# Substitutions in a nanobody against a BolA family regulator

The target is a BolA family transcriptional regulator from Gammaproteobacteria, possibly a single domain of it.

Target sequence: MDPQQIEAILNDNLPLSFVKADGDGSHFQVIAVGDCFDGVSRIKKQKMIYGPLQEHISSGALHALTIKTFTEAQWQKDKKLMFPDLG

Starting nanobody, numbered sequentially along the chain: QVQLVESGGGSVQAGGSLRLSCAASGSIRSILSIGWFRQAPGKEREGVAALDWNSGSTYYANSVKGRFTVSLDNAKNTVYLQMNSLKPEDTALYYCAAYALNPGRGGLRIGYSYWGQGTQVTVSA

Co-folded model of the target and the binder:
Amino acid sequence: MDPQQIEAILNDNLPLSFVKADGDGSHFQVIAVGDCFDGVSRIKKQKMIYGPLQEHISSGALHALTIKTFTEAQWQKDKKLMFPDLG
Amino acid sequence: QVQLVESGGGSVQAGGSLRLSCAASGSIRSILSIGWFRQAPGKEREGVAALDWNSGSTYYANSVKGRFTVSLDNAKNTVYLQMNSLKPEDTALYYCAAYALNPGRGGLRIGYSYWGQGTQVTVSA
Repeated sequence: MDPQQIEAILNDNLPLSFVKADGDGSHFQVIAVGDCFDGVSRIKKQKMIYGPLQEHISSGALHALTIKTFTEAQWQKDKKLMFPDLG
Repeated sequence: QVQLVESGGGSVQAGGSLRLSCAASGSIRSILSIGWFRQAPGKEREGVAALDWNSGSTYYANSVKGRFTVSLDNAKNTVYLQMNSLKPEDTALYYCAAYALNPGRGGLRIGYSYWGQGTQVTVSA
């Protein structure tokens, strides 16, 4: 399984504004941005991400997944840290 | 893991131009943005310019707006800093850094975790 497949599955199943995945073929890191995460518990956020990927987890194509989620407001705040005092 | 290598530094007279390069290798997909920073002797390191890797949006410090341009060659995974109308106060060691996904023992971290070694720019009056 490659990072692009993970991004495509998540985009197809969740109303995300941005998703980025990276990994080494079996261990992947994902950030997912969307207001679908607003007010949502950590456990439910994990289920929202793992649900669309369940088939690939069960088959062993996806072995480990580290997830970080953002609302759009949280993401815009973090983008300011990328470009501090630059405009 | 991301590796960054700067090049293109040198000496130039005021009013001149230089083009710096920042070649990225390794986990390219982890990169969210590339920033250019500089540090003059006895001063704090400061941000100069940045480029969002995914959108292509560019950002500049007020002191360099209109004179510096950052760009990306996606095919070469290389970010350029074109520096025009150089002034003596632009003299500094210039670094590129990657704002990137950085997996670790405590989970996924995001930040400027990967830095080049720096390239010296010297502008004579």

All structures and binding effects here come from a computer model's assessment of the interface, not from measurement.

## p.Tyr99Leu

The substitution p.Tyr99Leu is predicted to be very harmful. In the starting design, CDR3 Tyr99 packs against target Met82. Leucine keeps the hydrophobicity but lacks the ring and hydroxyl, and the model cannot place this variant reliably.

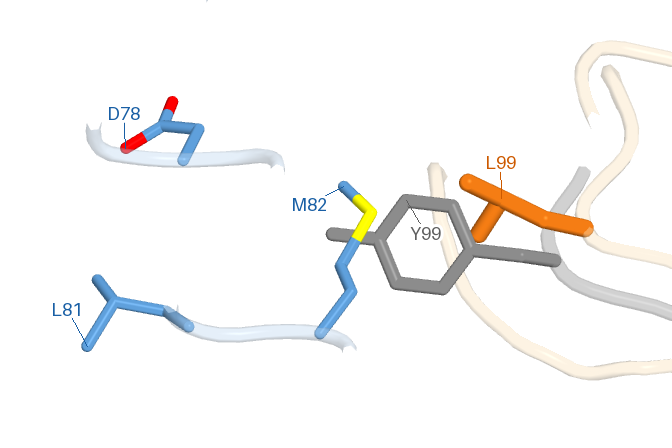
p.Tyr99Leu beside target Asp78, Leu81 and Met82, with the old side chain gray, the new one orange and target residues blue. Each close-up shows one of several predicted models, with close polar atoms joined by dashes; some don't hold up in repeat predictions, and the text doesn't count them.

## p.Tyr59Trp and p.Pro103Tyr

Together, p.Tyr59Trp and p.Pro103Tyr are expected to reduce affinity. CDR2 Tyr59 lies against target Phe83 and Leu86, and CDR3 Pro103 against target Gln29. Both replacements add bulk, and no dependable pose emerges to show which is responsible.

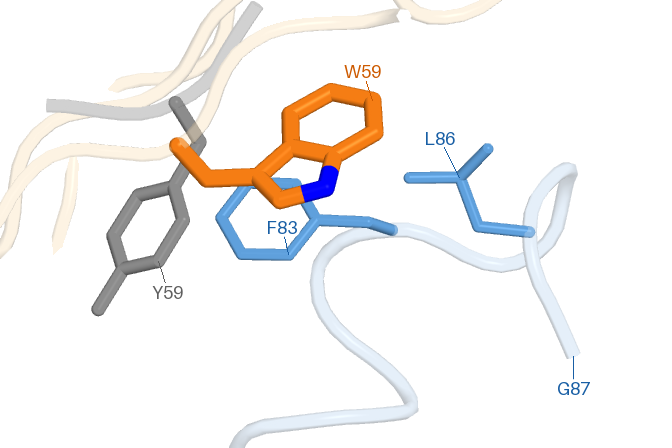
p.Tyr59Trp near target Phe83, Leu86 and Gly87.

## p.Ser30Ala

The change p.Ser30Ala is predicted to be harmless, with no clear gain. Alanine at this CDR1 position touches target Asp22 as serine does, suggesting that the hydroxyl matters little in this pose. The starting sequence remains the working design.

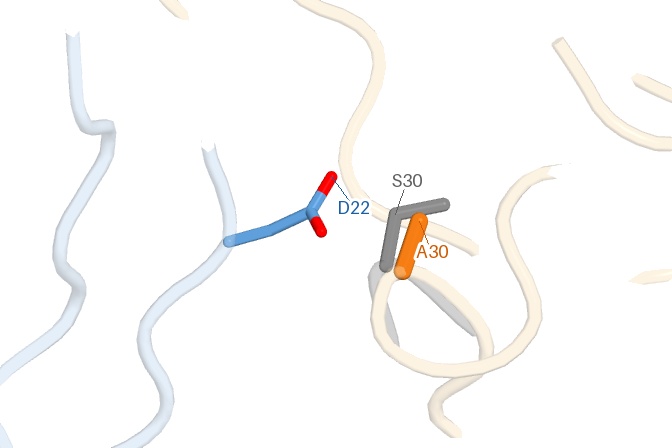
p.Ser30Ala next to target Asp22.

## p.Asp52Gln and p.Leu108Ala

For p.Asp52Gln with p.Leu108Ala, the predicted effect is strongly negative. CDR2 Asp52 only grazes target Lys79 and Phe83, while CDR3 Leu108 rests on target Gln29. The variant gives up both a charge near that lysine and some packing surface, and its position on the target is uncertain.

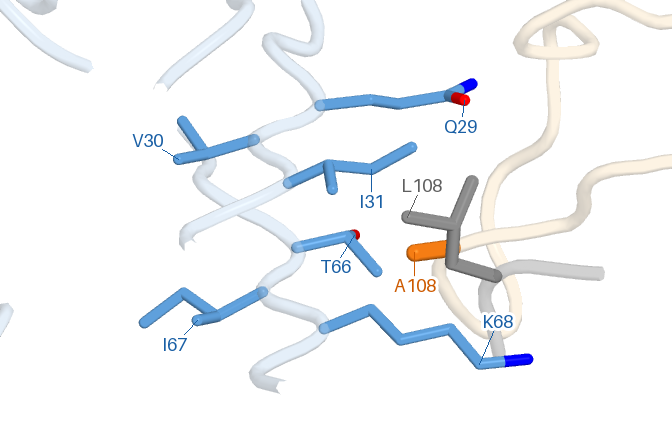
p.Leu108Ala facing target Gln29, Ile31 and Thr66 to Lys68.

## p.Arg29Tyr and p.Tyr59Met

The variant with p.Arg29Tyr and p.Tyr59Met is inferior by the score. CDR1 Arg29 forms a salt bridge with target Glu7, hydrogen-bonds to the Ala21 backbone and packs against Pro3 and Asp22. Tyrosine cannot keep that salt bridge, but binder position 59 also loses its ring, and without a trustworthy pose the cause stays open.

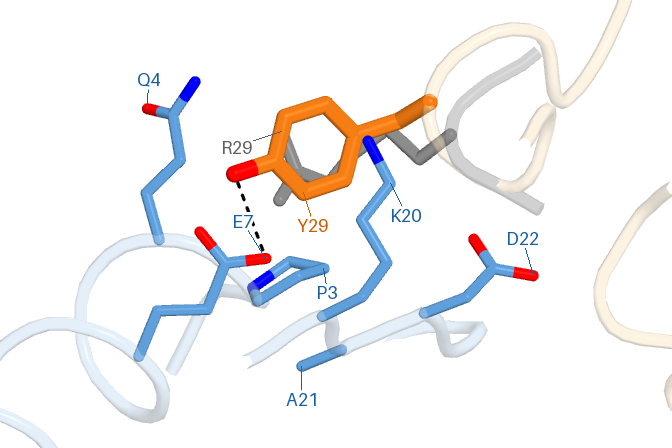
p.Arg29Tyr among target Pro3, Glu7, Lys20, Ala21 and Asp22.

## p.Leu32Tyr and p.Tyr59Phe

Combining p.Leu32Tyr and p.Tyr59Phe is predicted to diminish binding sharply. CDR1 Leu32 sits in a hydrophobic patch of target Phe18, Ile31 and Met82, which tyrosine may crowd. Binder position 59 loses only a hydroxyl, but the model settles on no arrangement that could separate the effects.

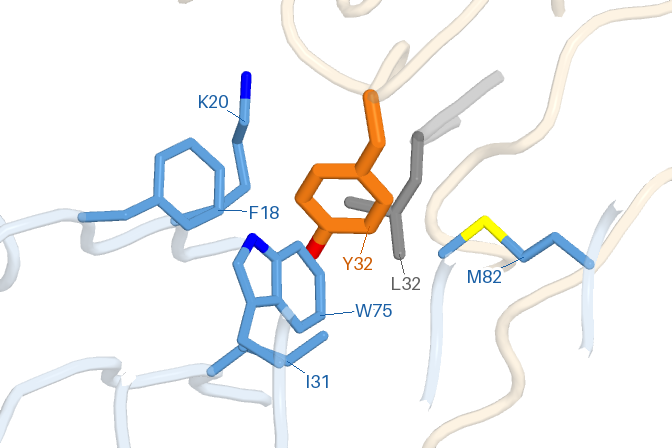
p.Leu32Tyr near target Phe18, Ile31, Trp75 and Met82.

## p.Leu108Lys

The substitution p.Leu108Lys is expected to enhance affinity, and this variant becomes the working design. Lysine makes less contact with target Gln29 than leucine does, so local packing does not explain the gain.

Instead, the pose shifts. Binder Ser30 now hydrogen-bonds to target Asp22, binder Leu32 reaches target Lys20, and framework Phe37 replaces Tyr99 against target Met82. Binder Asn54 loses its hydrogen bond to target Lys20.

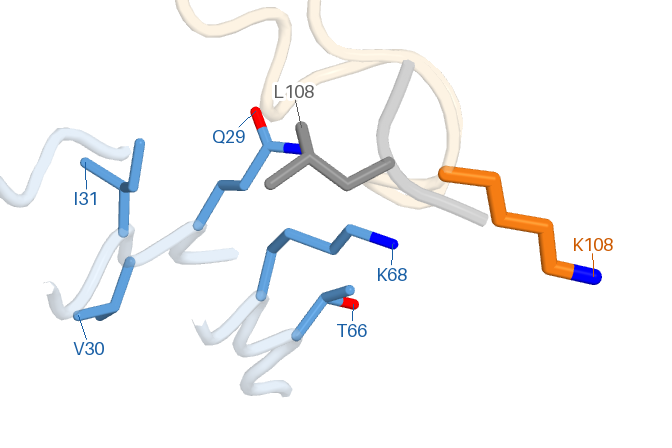
p.Leu108Lys near target Gln29, Ile31, Thr66 and Lys68.

## p.Leu32Ala and p.Pro103Gly

The pair p.Leu32Ala and p.Pro103Gly is predicted to be very harmful. In the working design, binder Leu32 contacts target Phe18, Lys20, Ile31 and Trp75, and binder Pro103 lies on target Asp22 and Gly23. Both substitutions remove packing surface, and glycine may also loosen CDR3. The variant has no reliable pose.

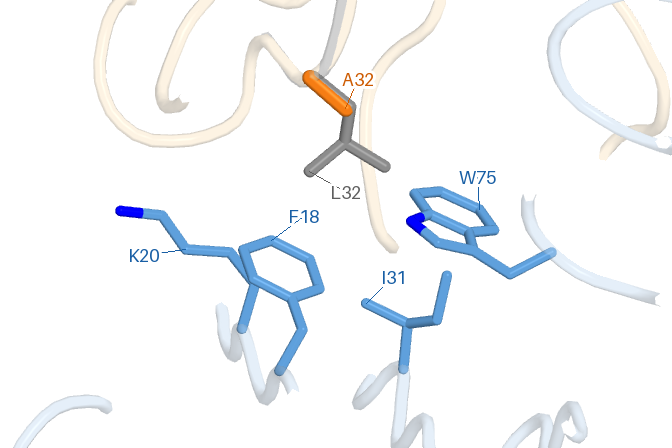
p.Leu32Ala, laid onto the earlier design's pose, with target Phe18, Lys20, Ile31 and Trp75.

## p.Tyr99Trp and p.Lys108Ile

With p.Tyr99Trp and p.Lys108Ile, the predicted effect is negative. Binder Tyr99 now packs against target Trp75, Asp78 and Lys79 and hydrogen-bonds to Asp78; tryptophan touches Trp75 and Met82 but loses that bond. Binder Ile108 spreads across target Gln29, Ile31 and Thr66 to Lys68, yet the extra packing evidently does not compensate. Framework Glu46 also comes near target Asp85, a like charge.

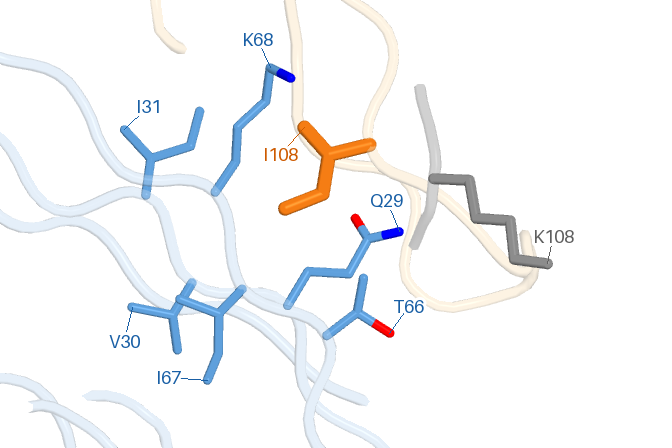
p.Lys108Ile against target Gln29, Ile31 and Thr66 to Lys68.

## p.Leu101Phe and p.Pro103Ser

Pairing p.Leu101Phe with p.Pro103Ser is expected to reduce affinity. In CDR3, Phe101 keeps leucine's contacts with target Lys20, Asp22, Gln29 and Ile31, dropping Ala21. Ser103 makes no lasting contact where proline touches target Asp22 and Gly23. The pose shifts, and binder Leu32 leaves target Phe18.

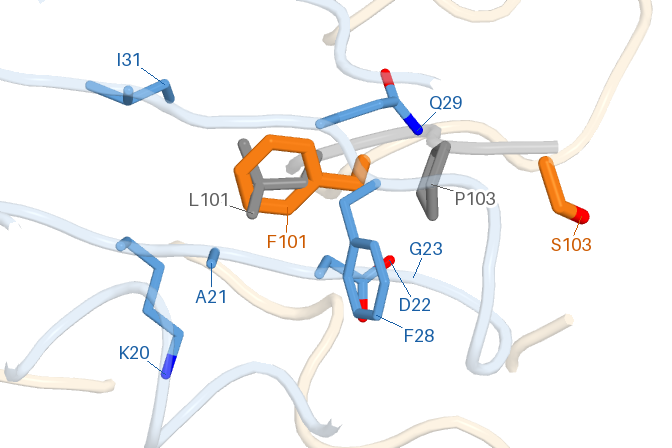
p.Leu101Phe and p.Pro103Ser near target Lys20 to Gly23, Gln29 and Ile31.

## p.Pro103Ser

Alone, p.Pro103Ser is far inferior by the score, and the model cannot position it with confidence. Proline probably provides both packing against the target and a restraint on the CDR3 backbone. The milder loss in the preceding variant suggests that binder Phe101 partly compensates.

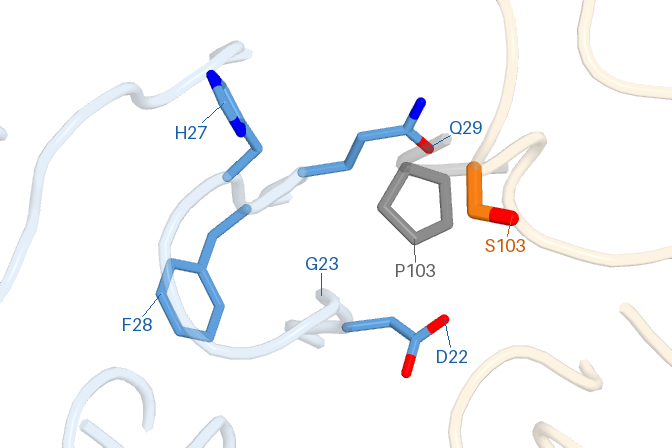
p.Pro103Ser near target Asp22, Gly23 and Gln29.

## p.Tyr99Trp

By itself, p.Tyr99Trp is predicted to diminish binding greatly, leaving no convincing pose. Since leucine also fares badly here, the site seems to need tyrosine's shape or hydroxyl, which bonds to target Asp78's neighborhood only in some poses, more than hydrophobic bulk. The loss is smaller when binder Ile108 is present, so that residue appears useful.

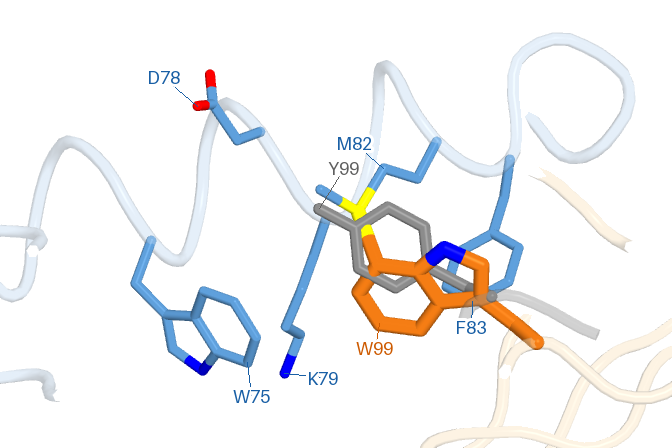
p.Tyr99Trp among target Trp75, Asp78, Lys79 and Met82.

## p.Leu101Phe and p.Lys108Ile

Together, p.Leu101Phe and p.Lys108Ile are predicted to boost binding, and both enter the working design. Binder Phe101 covers target Lys20, Asp22, Gln29 and Ile31, much as leucine does. Where lysine only brushes target Gln29, Ile108 packs against it and Thr66, Ile67 and Lys68. A flat ring and a branched side chain plausibly suit these exposed strands, though neither is tested alone on the working design.

The pose shifts again: binder Asn54 regains its hydrogen bond to target Lys20 and binder Pro103 returns to target Gln29, while binder Ser30 loses its bond to target Asp22.

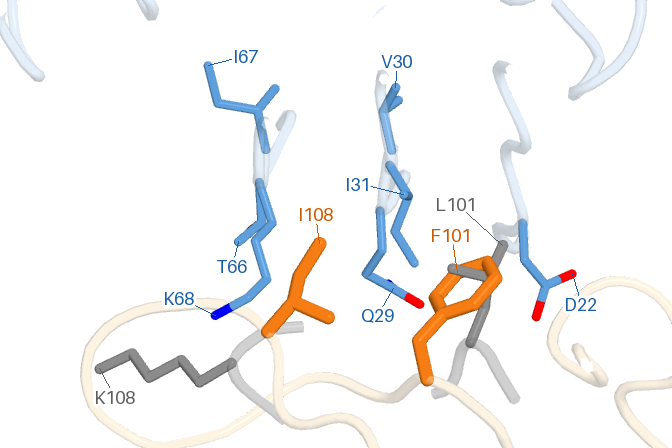
p.Leu101Phe and p.Lys108Ile over target Asp22, Gln29, Ile31 and Thr66 to Lys68.

## p.Tyr99Ile and p.Ile110Leu

The predicted effect of p.Tyr99Ile with p.Ile110Leu is strongly negative. Binder Tyr99 hydrogen-bonds to the target Asp78 backbone and packs against Leu81 and Met82; isoleucine keeps only Met82. In CDR3, Leu110 retains target Phe70 but trades Ile31 and Lys68 for Met82. The result fits the earlier losses at position 99, although either substitution could contribute.

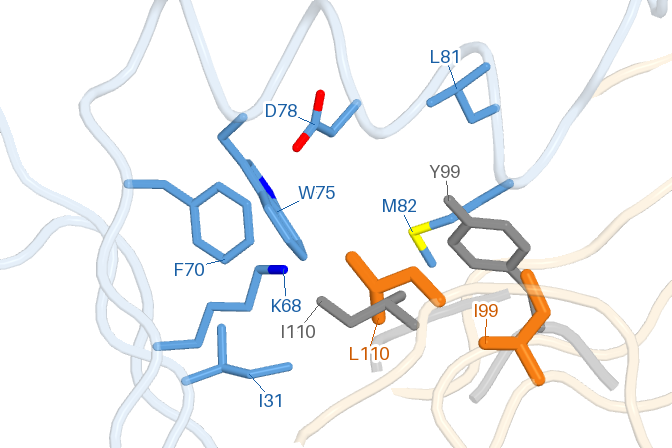
p.Tyr99Ile and p.Ile110Leu near target Ile31, Lys68, Phe70, Asp78, Leu81 and Met82.

## p.Ala50Ser

The small change p.Ala50Ser is expected to reduce affinity severely. CDR2 Ala50 presses its methyl group against target Phe83. A hydroxyl may be costly to bury against that ring, but the variant's pose is too uncertain to confirm this.

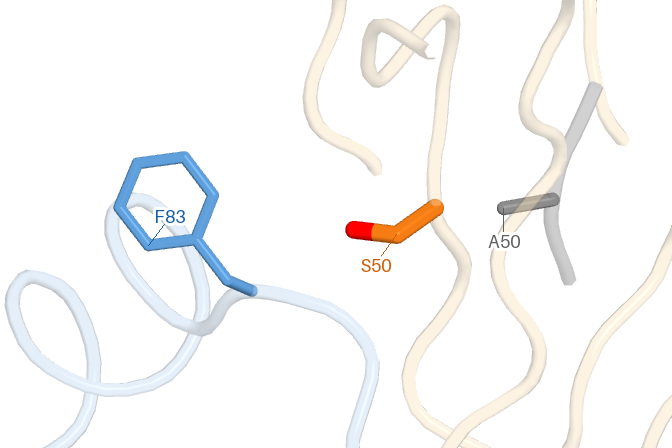
p.Ala50Ser beside target Phe83.

## p.Tyr112Ser

The substitution p.Tyr112Ser is predicted to be highly harmful. CDR3 Tyr112 packs against target Met82 and Pro84 and hydrogen-bonds to the Met82 backbone. Serine has a hydroxyl but probably lacks the reach and surface to do either job, and no firm pose results.

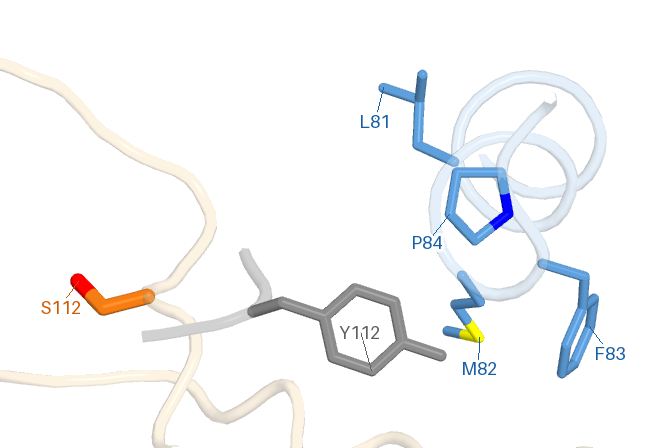
p.Tyr112Ser, laid onto the earlier design's pose, with target Leu81 to Pro84.

## p.Ser33Gly and p.Tyr59Glu

The variant with p.Ser33Gly and p.Tyr59Glu is far superior by the score and becomes the working design. In CDR1, Ser33 skims target Met82 and Phe83, and glycine skims only Met82. Binder Glu59 packs against target Phe83, as tyrosine does.

These contacts do not explain so large a gain. Glycine may make room, or glutamate may suit the target's lysine-bearing helix, but neither is isolated. In this complex, binder Asp52 forms a salt bridge with target Lys79.

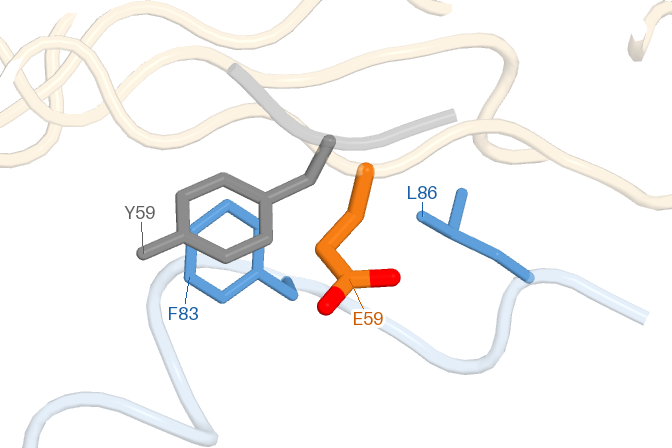
p.Tyr59Glu near target Phe83 and Leu86.

## The final design and what the target wants

The best design carries p.Ser33Gly, p.Tyr59Glu, p.Leu101Phe and p.Leu108Ile. It is far superior to the start by the score, and its interface is modelled with confidence.

Final sequence: QVQLVESGGGSVQAGGSLRLSCAASGSIRSILGIGWFRQAPGKEREGVAALDWNSGSTEYANSVKGRFTVSLDNAKNTVYLQMNSLKPEDTALYYCAAYAFNPGRGGIRIGYSYWGQGTQVTVSA

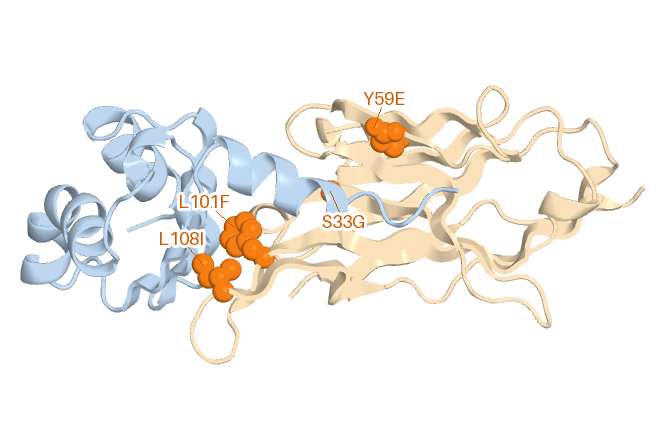
The final complex, with the target pale blue, the binder pale orange and side chains that differ from the start as orange spheres.

The predictions favor a binder that grips two surfaces. Around the target's Asp78 to Pro84 segment, they favor tyrosines at binder positions 99 and 112, which combine packing with hydrogen bonds to the target backbone, and a small nonpolar Ala50 against target Phe83. Gly33 and Glu59 are favored as a pair.

Across the target's strands, they favor hydrophobic coverage from binder Leu32, Phe101, Ile108 and Ile110, with Pro103 probably holding the loop in shape. Binder Arg29 and Asp52 offer complementary charges to target Glu7 and Lys79, although their individual contributions are untested. Binder position 30 accepts serine or alanine in the starting design.

The clearest things to avoid are replacing Tyr99, even with another large hydrophobic residue, and putting serine at binder positions 50, 103 or 112.